The starting design is a 64-residue minibinder that lays its second strand along a strand of its target, the 3-hydroxyacyl-[acyl-carrier-protein] dehydratase FabZ from Planctomycetota, and rests its first helix against a target helix. All structures here are computer models, and the effects on binding are predicted from them, not measured.

Target: MRFTLIDRITDLVPGERIVATKCLSLAEEYLQDHFPLFPVMPGVLMLEAMTQTSAWLIRASEDFMHSVVILHEARNVKYADFVEPGEVLTVTSELVKQEGRLTTFKVKGTVAGNPAVSAKLVLDRYNLGGDEKSSSDRHAIVNSRELFDLLYPEASRV

Starting design: MRFRLSLLGIRIDADVPESVSESDVTRAYAALVLGRLGRFDREDAELAEQWLAAHASEGTVEFD

Folding the sequences together gives this model.
Amino acid sequence: MRFTLIDRITDLVPGERIVATKCLSLAEEYLQDHFPLFPVMPGVLMLEAMTQTSAWLIRASEDFMHSVVILHEARNVKYADFVEPGEVLTVTSELVKQEGRLTTFKVKGTVAGNPAVSAKLVLDRYNLGGDEKSSSDRHAIVNSRELFDLLYPEASRV
Amino acid sequence: MRFRLSLLGIRIDADVPESVSESDVTRAYAALVLGRLGRFDREDAELAEQWLAAHASEGTVEFD
């Protein structure tokens, strides 16, 4: 299984903020083990959703210049409520600052407007070949751009 | 319960429910870190646990 949690980007202001959604389905395999009587989205996957959303903001803000965008630090992650099958986790990530390779975000996830999760995230972005992109960097960038167009098609952009 | 993980240069600081066992929290977040850095299958919590046991001096876990 490819590990992409974000289903849709619904709003994007480059350099500023992004809104994305993760729809939770009972068909998702990890819910069979978490928990058989009370299927709820694992907290670690809520953190991953916040990370992937923030990474899309970086990629779109920089015209996909970097192949690798990964979590460097998650600060003060707070879980306020569960996300159940049939619900939509809406993630809003706001760029706070950028210092060298590192970008800091204020991130929250809500269900129907109610708090579910929040954190401050620091992501690290770079190319494997450094200043000179390798072929692996170029392939990953193309794949990221193609996926972005699936998640945020031209018709959804307002 | 405050949980702090430092592993492979990645730091996570989270306020997790007291009802979740420390072992389960450690395994889940270590697996997330290892899956993104080592290209482990993200679902292989057992591999992450074995890796942590083998590399105990490379990471830290704290609960308050």

Binder R11, D13 and D15 form backbone hydrogen bonds with target H72, A74, N76 and V77. Between them, binder I12 packs against target L47 and A74, and binder A14 against target V77. From the helix, binder A28, Y29 and L32 gather around target V44. Salt bridges join binder R11 to target E73 and binder R36 to target E48. All mutations below are in the binder.

## Trial 1: Strand and helix

What does I10Q/D13Q/Y29V do to the starting design? It is predicted to diminish binding sharply, and the binder can no longer be placed reliably. Binder Y29 touched target V44 and L47 and hydrogen-bonded to target Y79. Valine probably lacks that reach, though the two strand mutations may share the blame.

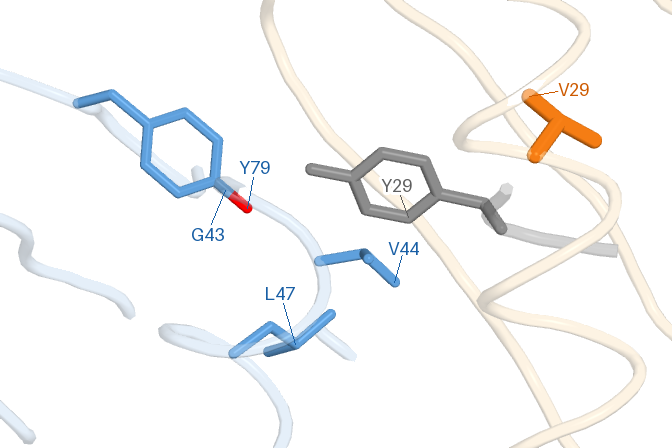
Y29V laid onto the earlier pose, with the old side chain gray, the new one orange, and target G43, V44, L47 and Y79 blue. These views use one predicted model apiece and draw its polar contacts as dashes; the text goes by what most predictions agree on, which may be fewer bonds.

## Trial 2: Tryptophan in the strand

How does A14W fare? It is expected to hurt badly, leaving no trustworthy pose. Binder A14 rested its methyl group on target V77, in a space that may be too tight for tryptophan.

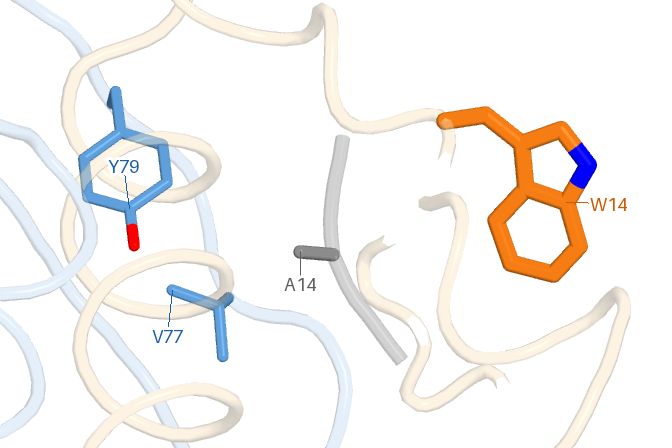
A14W overlaid on the earlier pose, beside target V77 and Y79.

## Trial 3: A loop glycine

What follows from G9Y? The variant is predicted to bind far worse, and its placement is uncertain. Binder G9 only grazed target H72, so contacts explain little. The loop may need a backbone shape that glycine adopts easily.

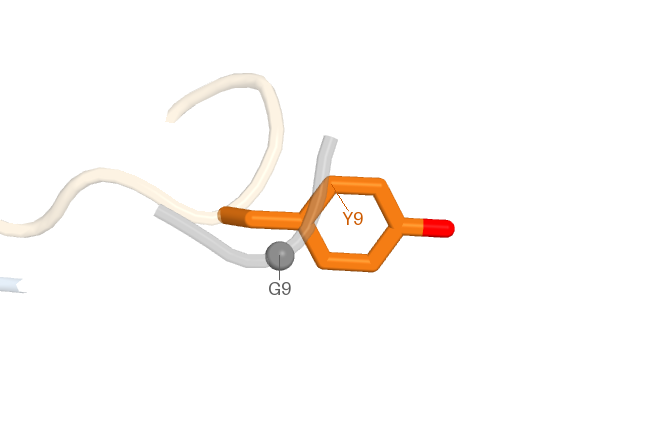
G9Y, with no target residue near enough to draw.

## Trial 4: Three charged positions

Does D13V/R36K/R42D help or hurt? It is expected to hurt greatly, and no dependable pose emerges. Binder D13 paired with the target strand, binder R36 bridged to target E48, and loop residue R42 had no steady partner. The effects cannot be separated.

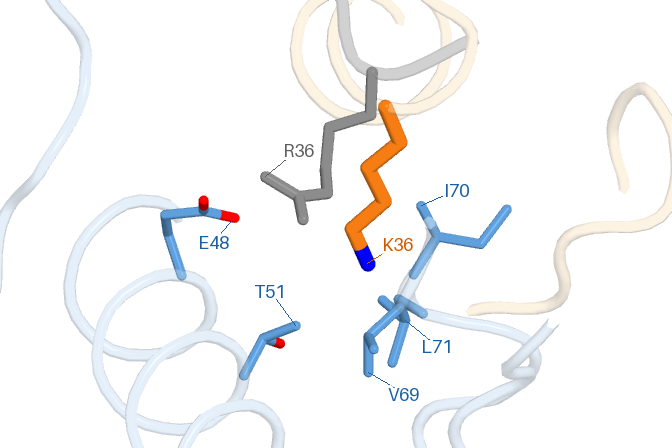
R36K laid onto the earlier pose, near target E48, T51, I70 and L71.

## Trial 5: An isomer swap

What is the effect of I12L? It is predicted to diminish binding severely, with no convincing placement. Binder I12 sat against target L47 and A74. Leucine is similarly hydrophobic, so isoleucine's shape or its preference for strands may be what matters.

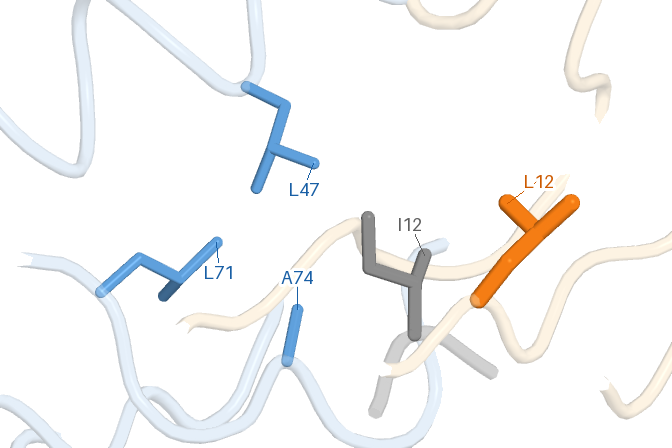
I12L overlaid on the earlier pose, among target L47, L71 and A74.

## Trial 6: Glutamine in the helix

What happens with R36Q? It is predicted to boost binding greatly, giving a new best design so far. The salt bridge to target E48 goes, while the glutamine packs against target I70 and L71 and hydrogen-bonds to the L71 backbone. A shorter, neutral amide seems to suit this strand edge. Binder I10 also gains contact with target H72, and binder L32 with target L47.

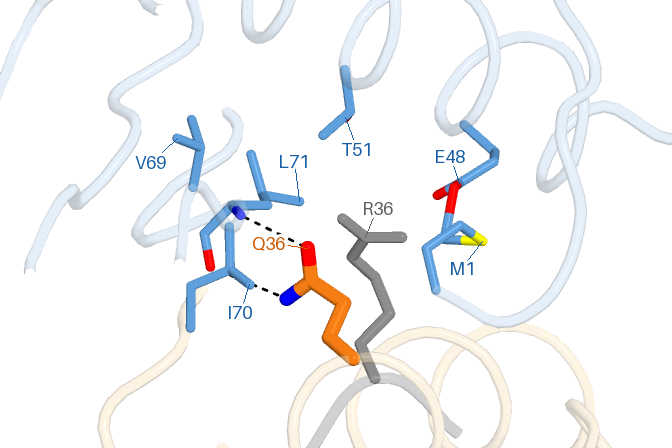
R36Q with target E48, T51, I70 and L71.

## Trial 7: Helix and loop

With Q36 in place, what does Y29F/G35H/E43I do? It is expected to help, and all three mutations join the best design so far. Binder F29 gives up tyrosine's hydrogen bonds but packs against target V44, L47 and Y79. Binder H35 reaches target F3, where glycine had no steady contact. Binder E43 only brushed that F3, whereas I43 lies against it and target L45 and E48. Added nonpolar contact is a plausible cause, though no single mutation can be credited.

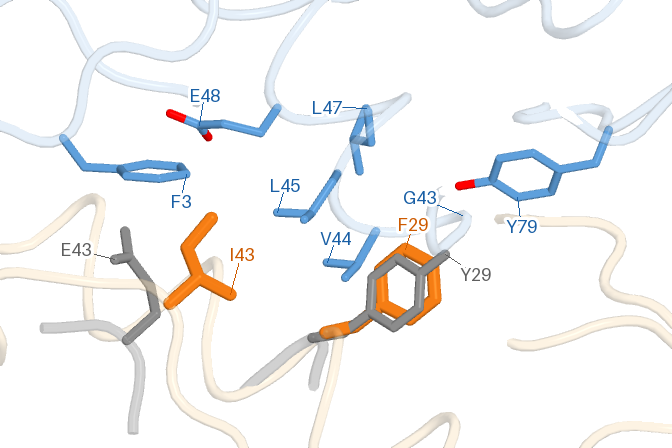
Y29F and E43I with target F3, V44, L45, L47, E48 and Y79.

## Trial 8: An alanine and two prolines

How does V33A/R42P/A45P compare? It is predicted to bind far worse. None of the replaced residues touched the target steadily. Binder P42 now meets target F3, but binder I10 loses target L71 and binder I43 loses target E48. The prolines, one in the second helix, or the smaller residue at 33 may disturb the binder's fold.

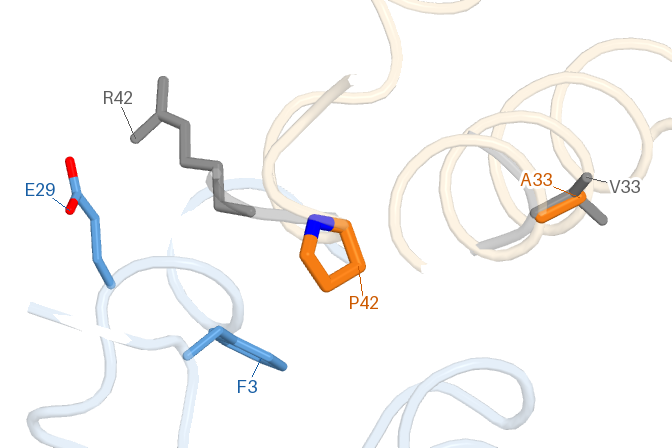
R42P and V33A with target F3 and E29.

## Trial 9: In and after the first helix

What comes of F29G/H35L/D41I? It is expected to hurt severely. Binder G29 keeps none of the ring's contacts with target V44, L47 and Y79. Binder L35 touches target F3 and E48, while I41 finds no steady partner. The pose shifts, and new contacts, including a salt bridge from binder R39 to target E48, do not compensate. The missing ring is a likely contributor.

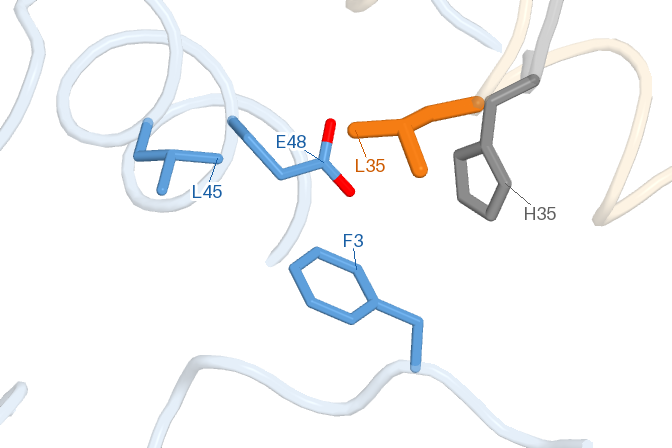
H35L beside target F3, L45 and E48.

## Trial 10: One methyl group

Does A28G make a difference? Predicted binding is about the same, and the mutation is not kept. Packing against target V44 fades to a light touch, while binder D41 picks up target R2. This helix methyl group appears dispensable.

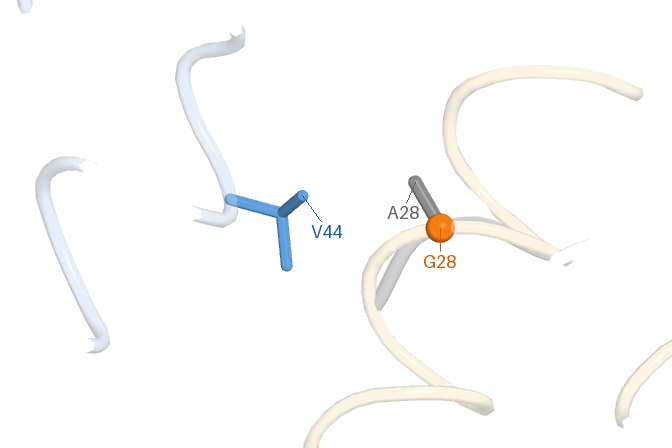
A28G next to target V44.

## Trial 11: Two tyrosines and a glycine

What about I10Y/R11Y/A28G? It is predicted to diminish binding greatly. Binder Y10 still touches target L71. Binder Y11 keeps its backbone bonds but trades packing and a salt bridge with target E73 for contact with target R75. Since A28G alone changed little, suspicion falls on the bulky strand tyrosines.

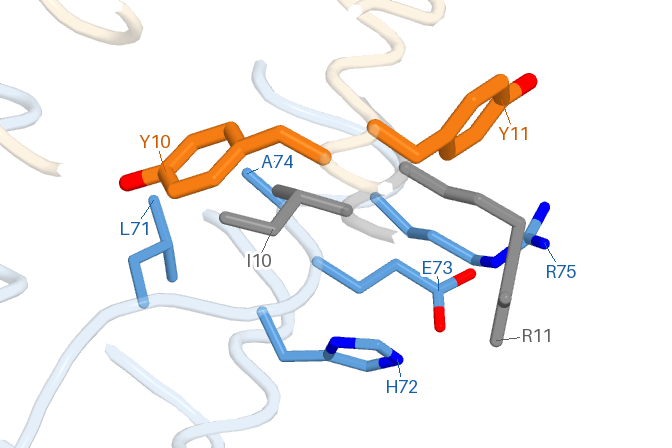
R11Y and I10Y along target L71, H72, E73, A74 and R75.

## Trial 12: Three contact positions

Where does F29L/Q36T/I43F lead? The variant is predicted to bind much worse. Binder L29 only skims target V44 and L47. Binder T36 keeps target I70 but lacks glutamine's hydrogen bonds to target E48 and the L71 backbone. Binder F43 retains only target F3. All three positions lose contacts, so each may contribute.

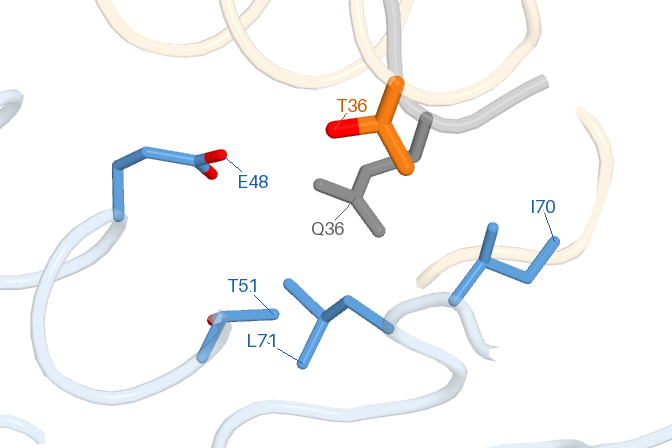
Q36T with target E48, T51, I70 and L71.

## Trial 13: Isoleucine in the helix

How does the design respond to A28I? The mutation is expected to hurt. Isoleucine adds target F35, V40 and M41 to alanine's contact with V44, but binder F29 loses target Y79 and binder H35 loses target F3. Bulk here may nudge the helix away from more useful contacts.

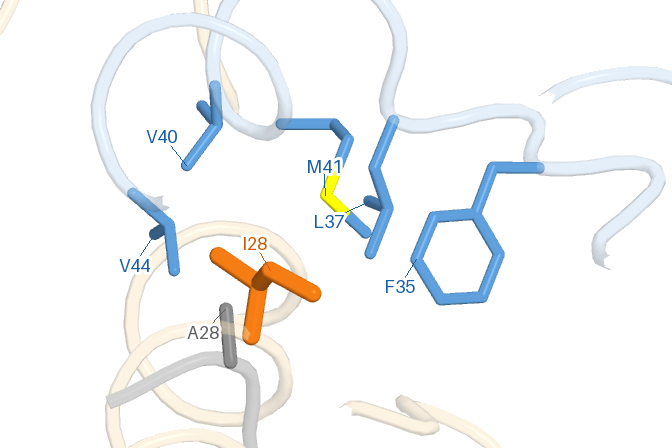
A28I among target F35, L37, V40, M41 and V44.

## Trial 14: Three strand neighbours

What does R11F/I12M/D13E bring? It is predicted to diminish binding. Backbone pairing survives, and binder E13 adds a hydrogen bond to the target N76 backbone. However, binder F11 exchanges target E73 for R75, binder M12 loses target L47, and binder F29 loses target Y79. Poorer packing may outweigh the added bond.

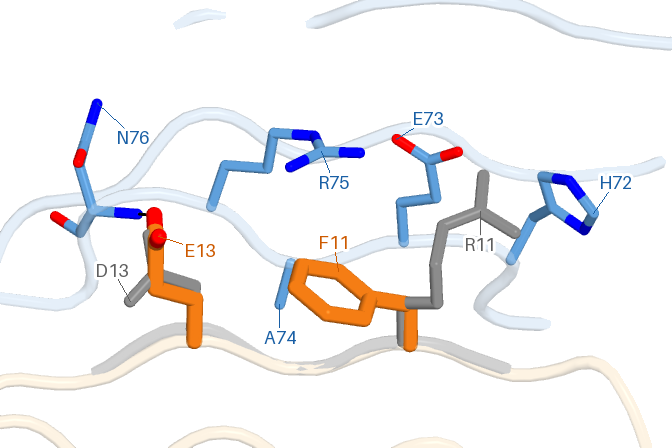
D13E and R11F along target H72, E73, A74, R75 and N76.

## Trial 15: Further along the strand

What changes with V16I? Binding is predicted to stay about level, so valine remains. Binder V16 hardly reached target Y79, and isoleucine packs against it, but the extra contact brings no evident benefit.

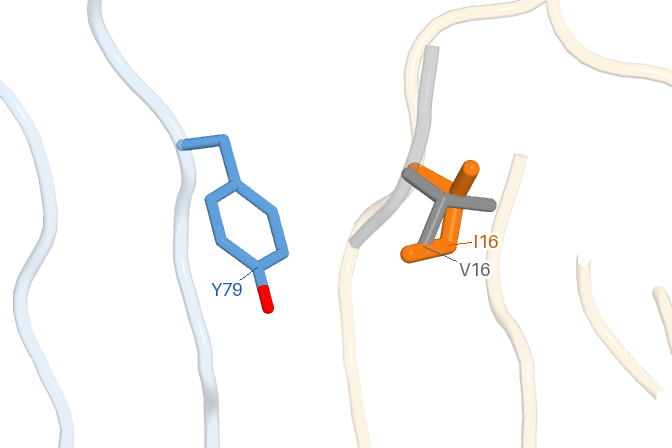
V16I beside target Y79.

## Trial 16: Arginine in the helix

How does Q36R perform in the best design so far? It is predicted to bind worse. Arginine restores the salt bridge to target E48 but gives up the packing against target I70 and L71 and the bond to the L71 backbone. Binder A28 also loses target V44, and binder I43 loses target E48. As in trial 6, glutamine's fit seems worth more than the charge pair.

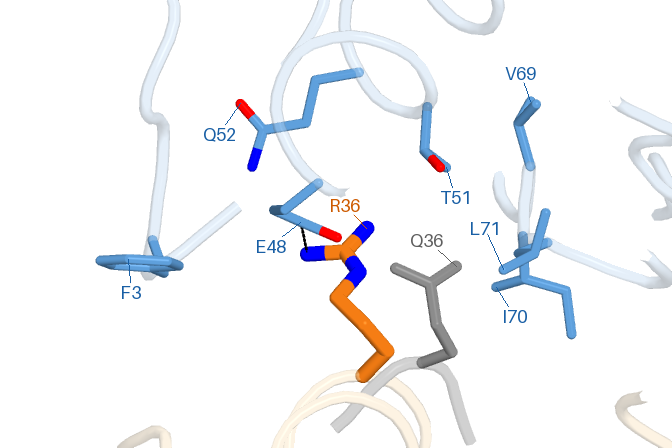
Q36R with target E48, T51, Q52, I70 and L71.

## Trial 17: Two charges and a methionine

What results from R11E/A28K/L32M? It is expected to make little difference and is not carried forward. Binder E11 loses the salt bridge to target E73 but keeps its backbone bonds. Binder K28 still touches target V44, and binder M32 keeps leucine's contacts with target V44, L47 and E48. Binder I12 gains target L71 as binder F29 loses target Y79. Neither that lost contact nor the salt bridge looks essential by itself.

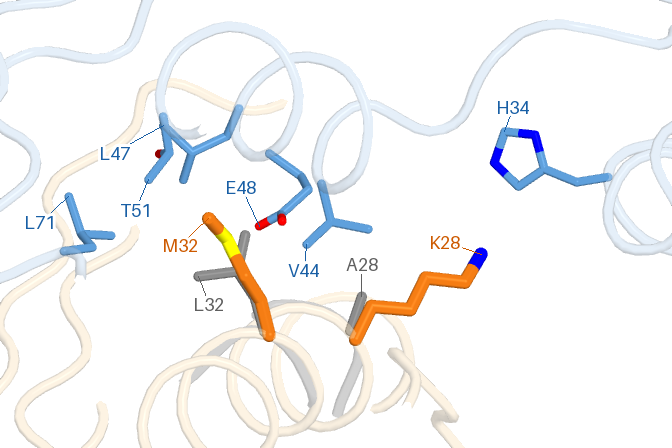
L32M and A28K with target V44, L47, E48 and L71.

## Trial 18: An amide and two branched residues

Is D13Q/A28V/F29I a gain or a loss? It is predicted to bind far worse. Binder Q13 keeps the backbone pairing and binder V28 spreads onto target V40 and M41, but binder I29 holds only target V44, losing L47 and Y79. The binder shifts, and its Q36 stops packing against target L71. Losing the ring and putting two beta-branched residues in a helix could both matter.

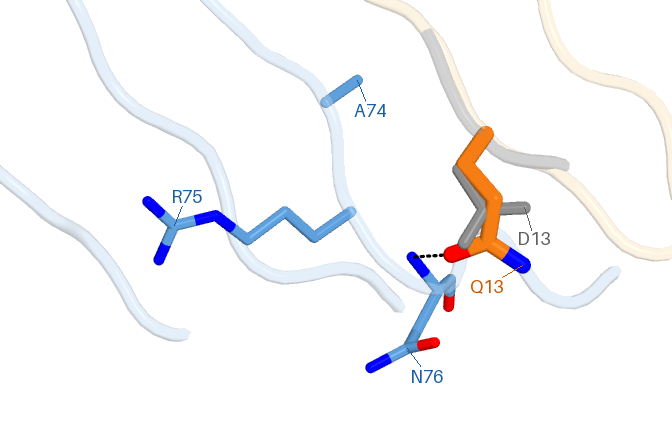
D13Q beside target A74, R75 and N76.

## Trial 19: Strand, helix and loop

What does R11K/A28G/G59V do? It is predicted to boost binding, and all three mutations are kept. Binder K11 retains the backbone bonds to target H72 and A74 but drops arginine's contacts with target E73. Binder G28 only brushes target V40, M41 and V44, position 59 has no steady contact before or after, and binder H35 loses target F3. These contacts do not explain the gain.

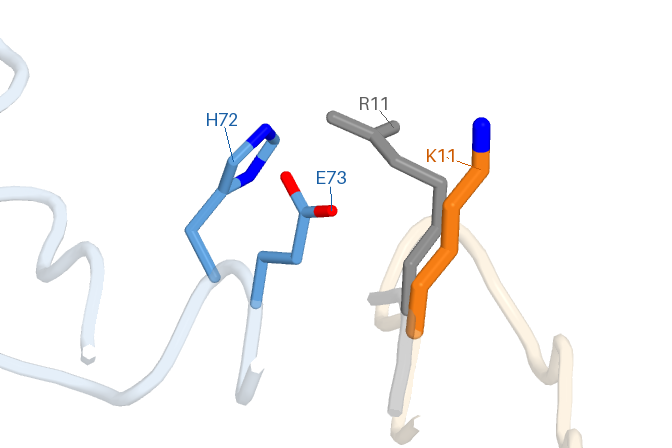
R11K near target H72 and E73.

## The resulting design

The best design overall carries R11K/A28G/Y29F/G35H/R36Q/E43I/G59V, from trials 6, 7 and 19. It is predicted to bind far better than the start, with a confidently modelled interface.

Final design: MRFRLSLLGIKIDADVPESVSESDVTRGFAALVLHQLGRFDRIDAELAEQWLAAHASEVTVEFD

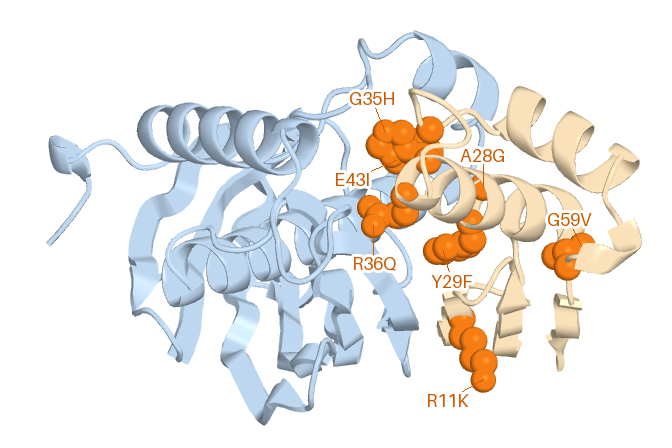
The final complex, with the target pale blue, the binder pale orange and side chains that differ from the start as orange spheres.

## What this target wants

The predictions favor a binder strand whose backbone at positions 11, 13 and 15 pairs with the target from H72 to V77. They favor isoleucine at binder position 12, against target L47 and A74, and a small alanine at 14, against target V77. Position 11 accepts either charge in the combinations tried and does not need a salt bridge.

On the binder's helix, they favor an aromatic ring at 29 over target V44, L47 and Y79, with leucine or methionine beside it at 32. The clearest single gain is glutamine at 36, hydrogen-bonding to target E48 and the L71 backbone. Isoleucine at binder loop position 43 adds packing against target E48, though its effect was never isolated. Binder position 28 can stay small.

The single mutations to avoid are G9Y, I12L, A14W, A28I and a return to arginine at 36. Combinations that remove the ring at 29, put an aromatic residue at 11, or add prolines at 42 and 45 are also predicted to bind worse. Extra contacts alone are a poor guide: the predictions favor keeping the strand paired and the helix seated on the target's hydrophobic patch at V44 and L47.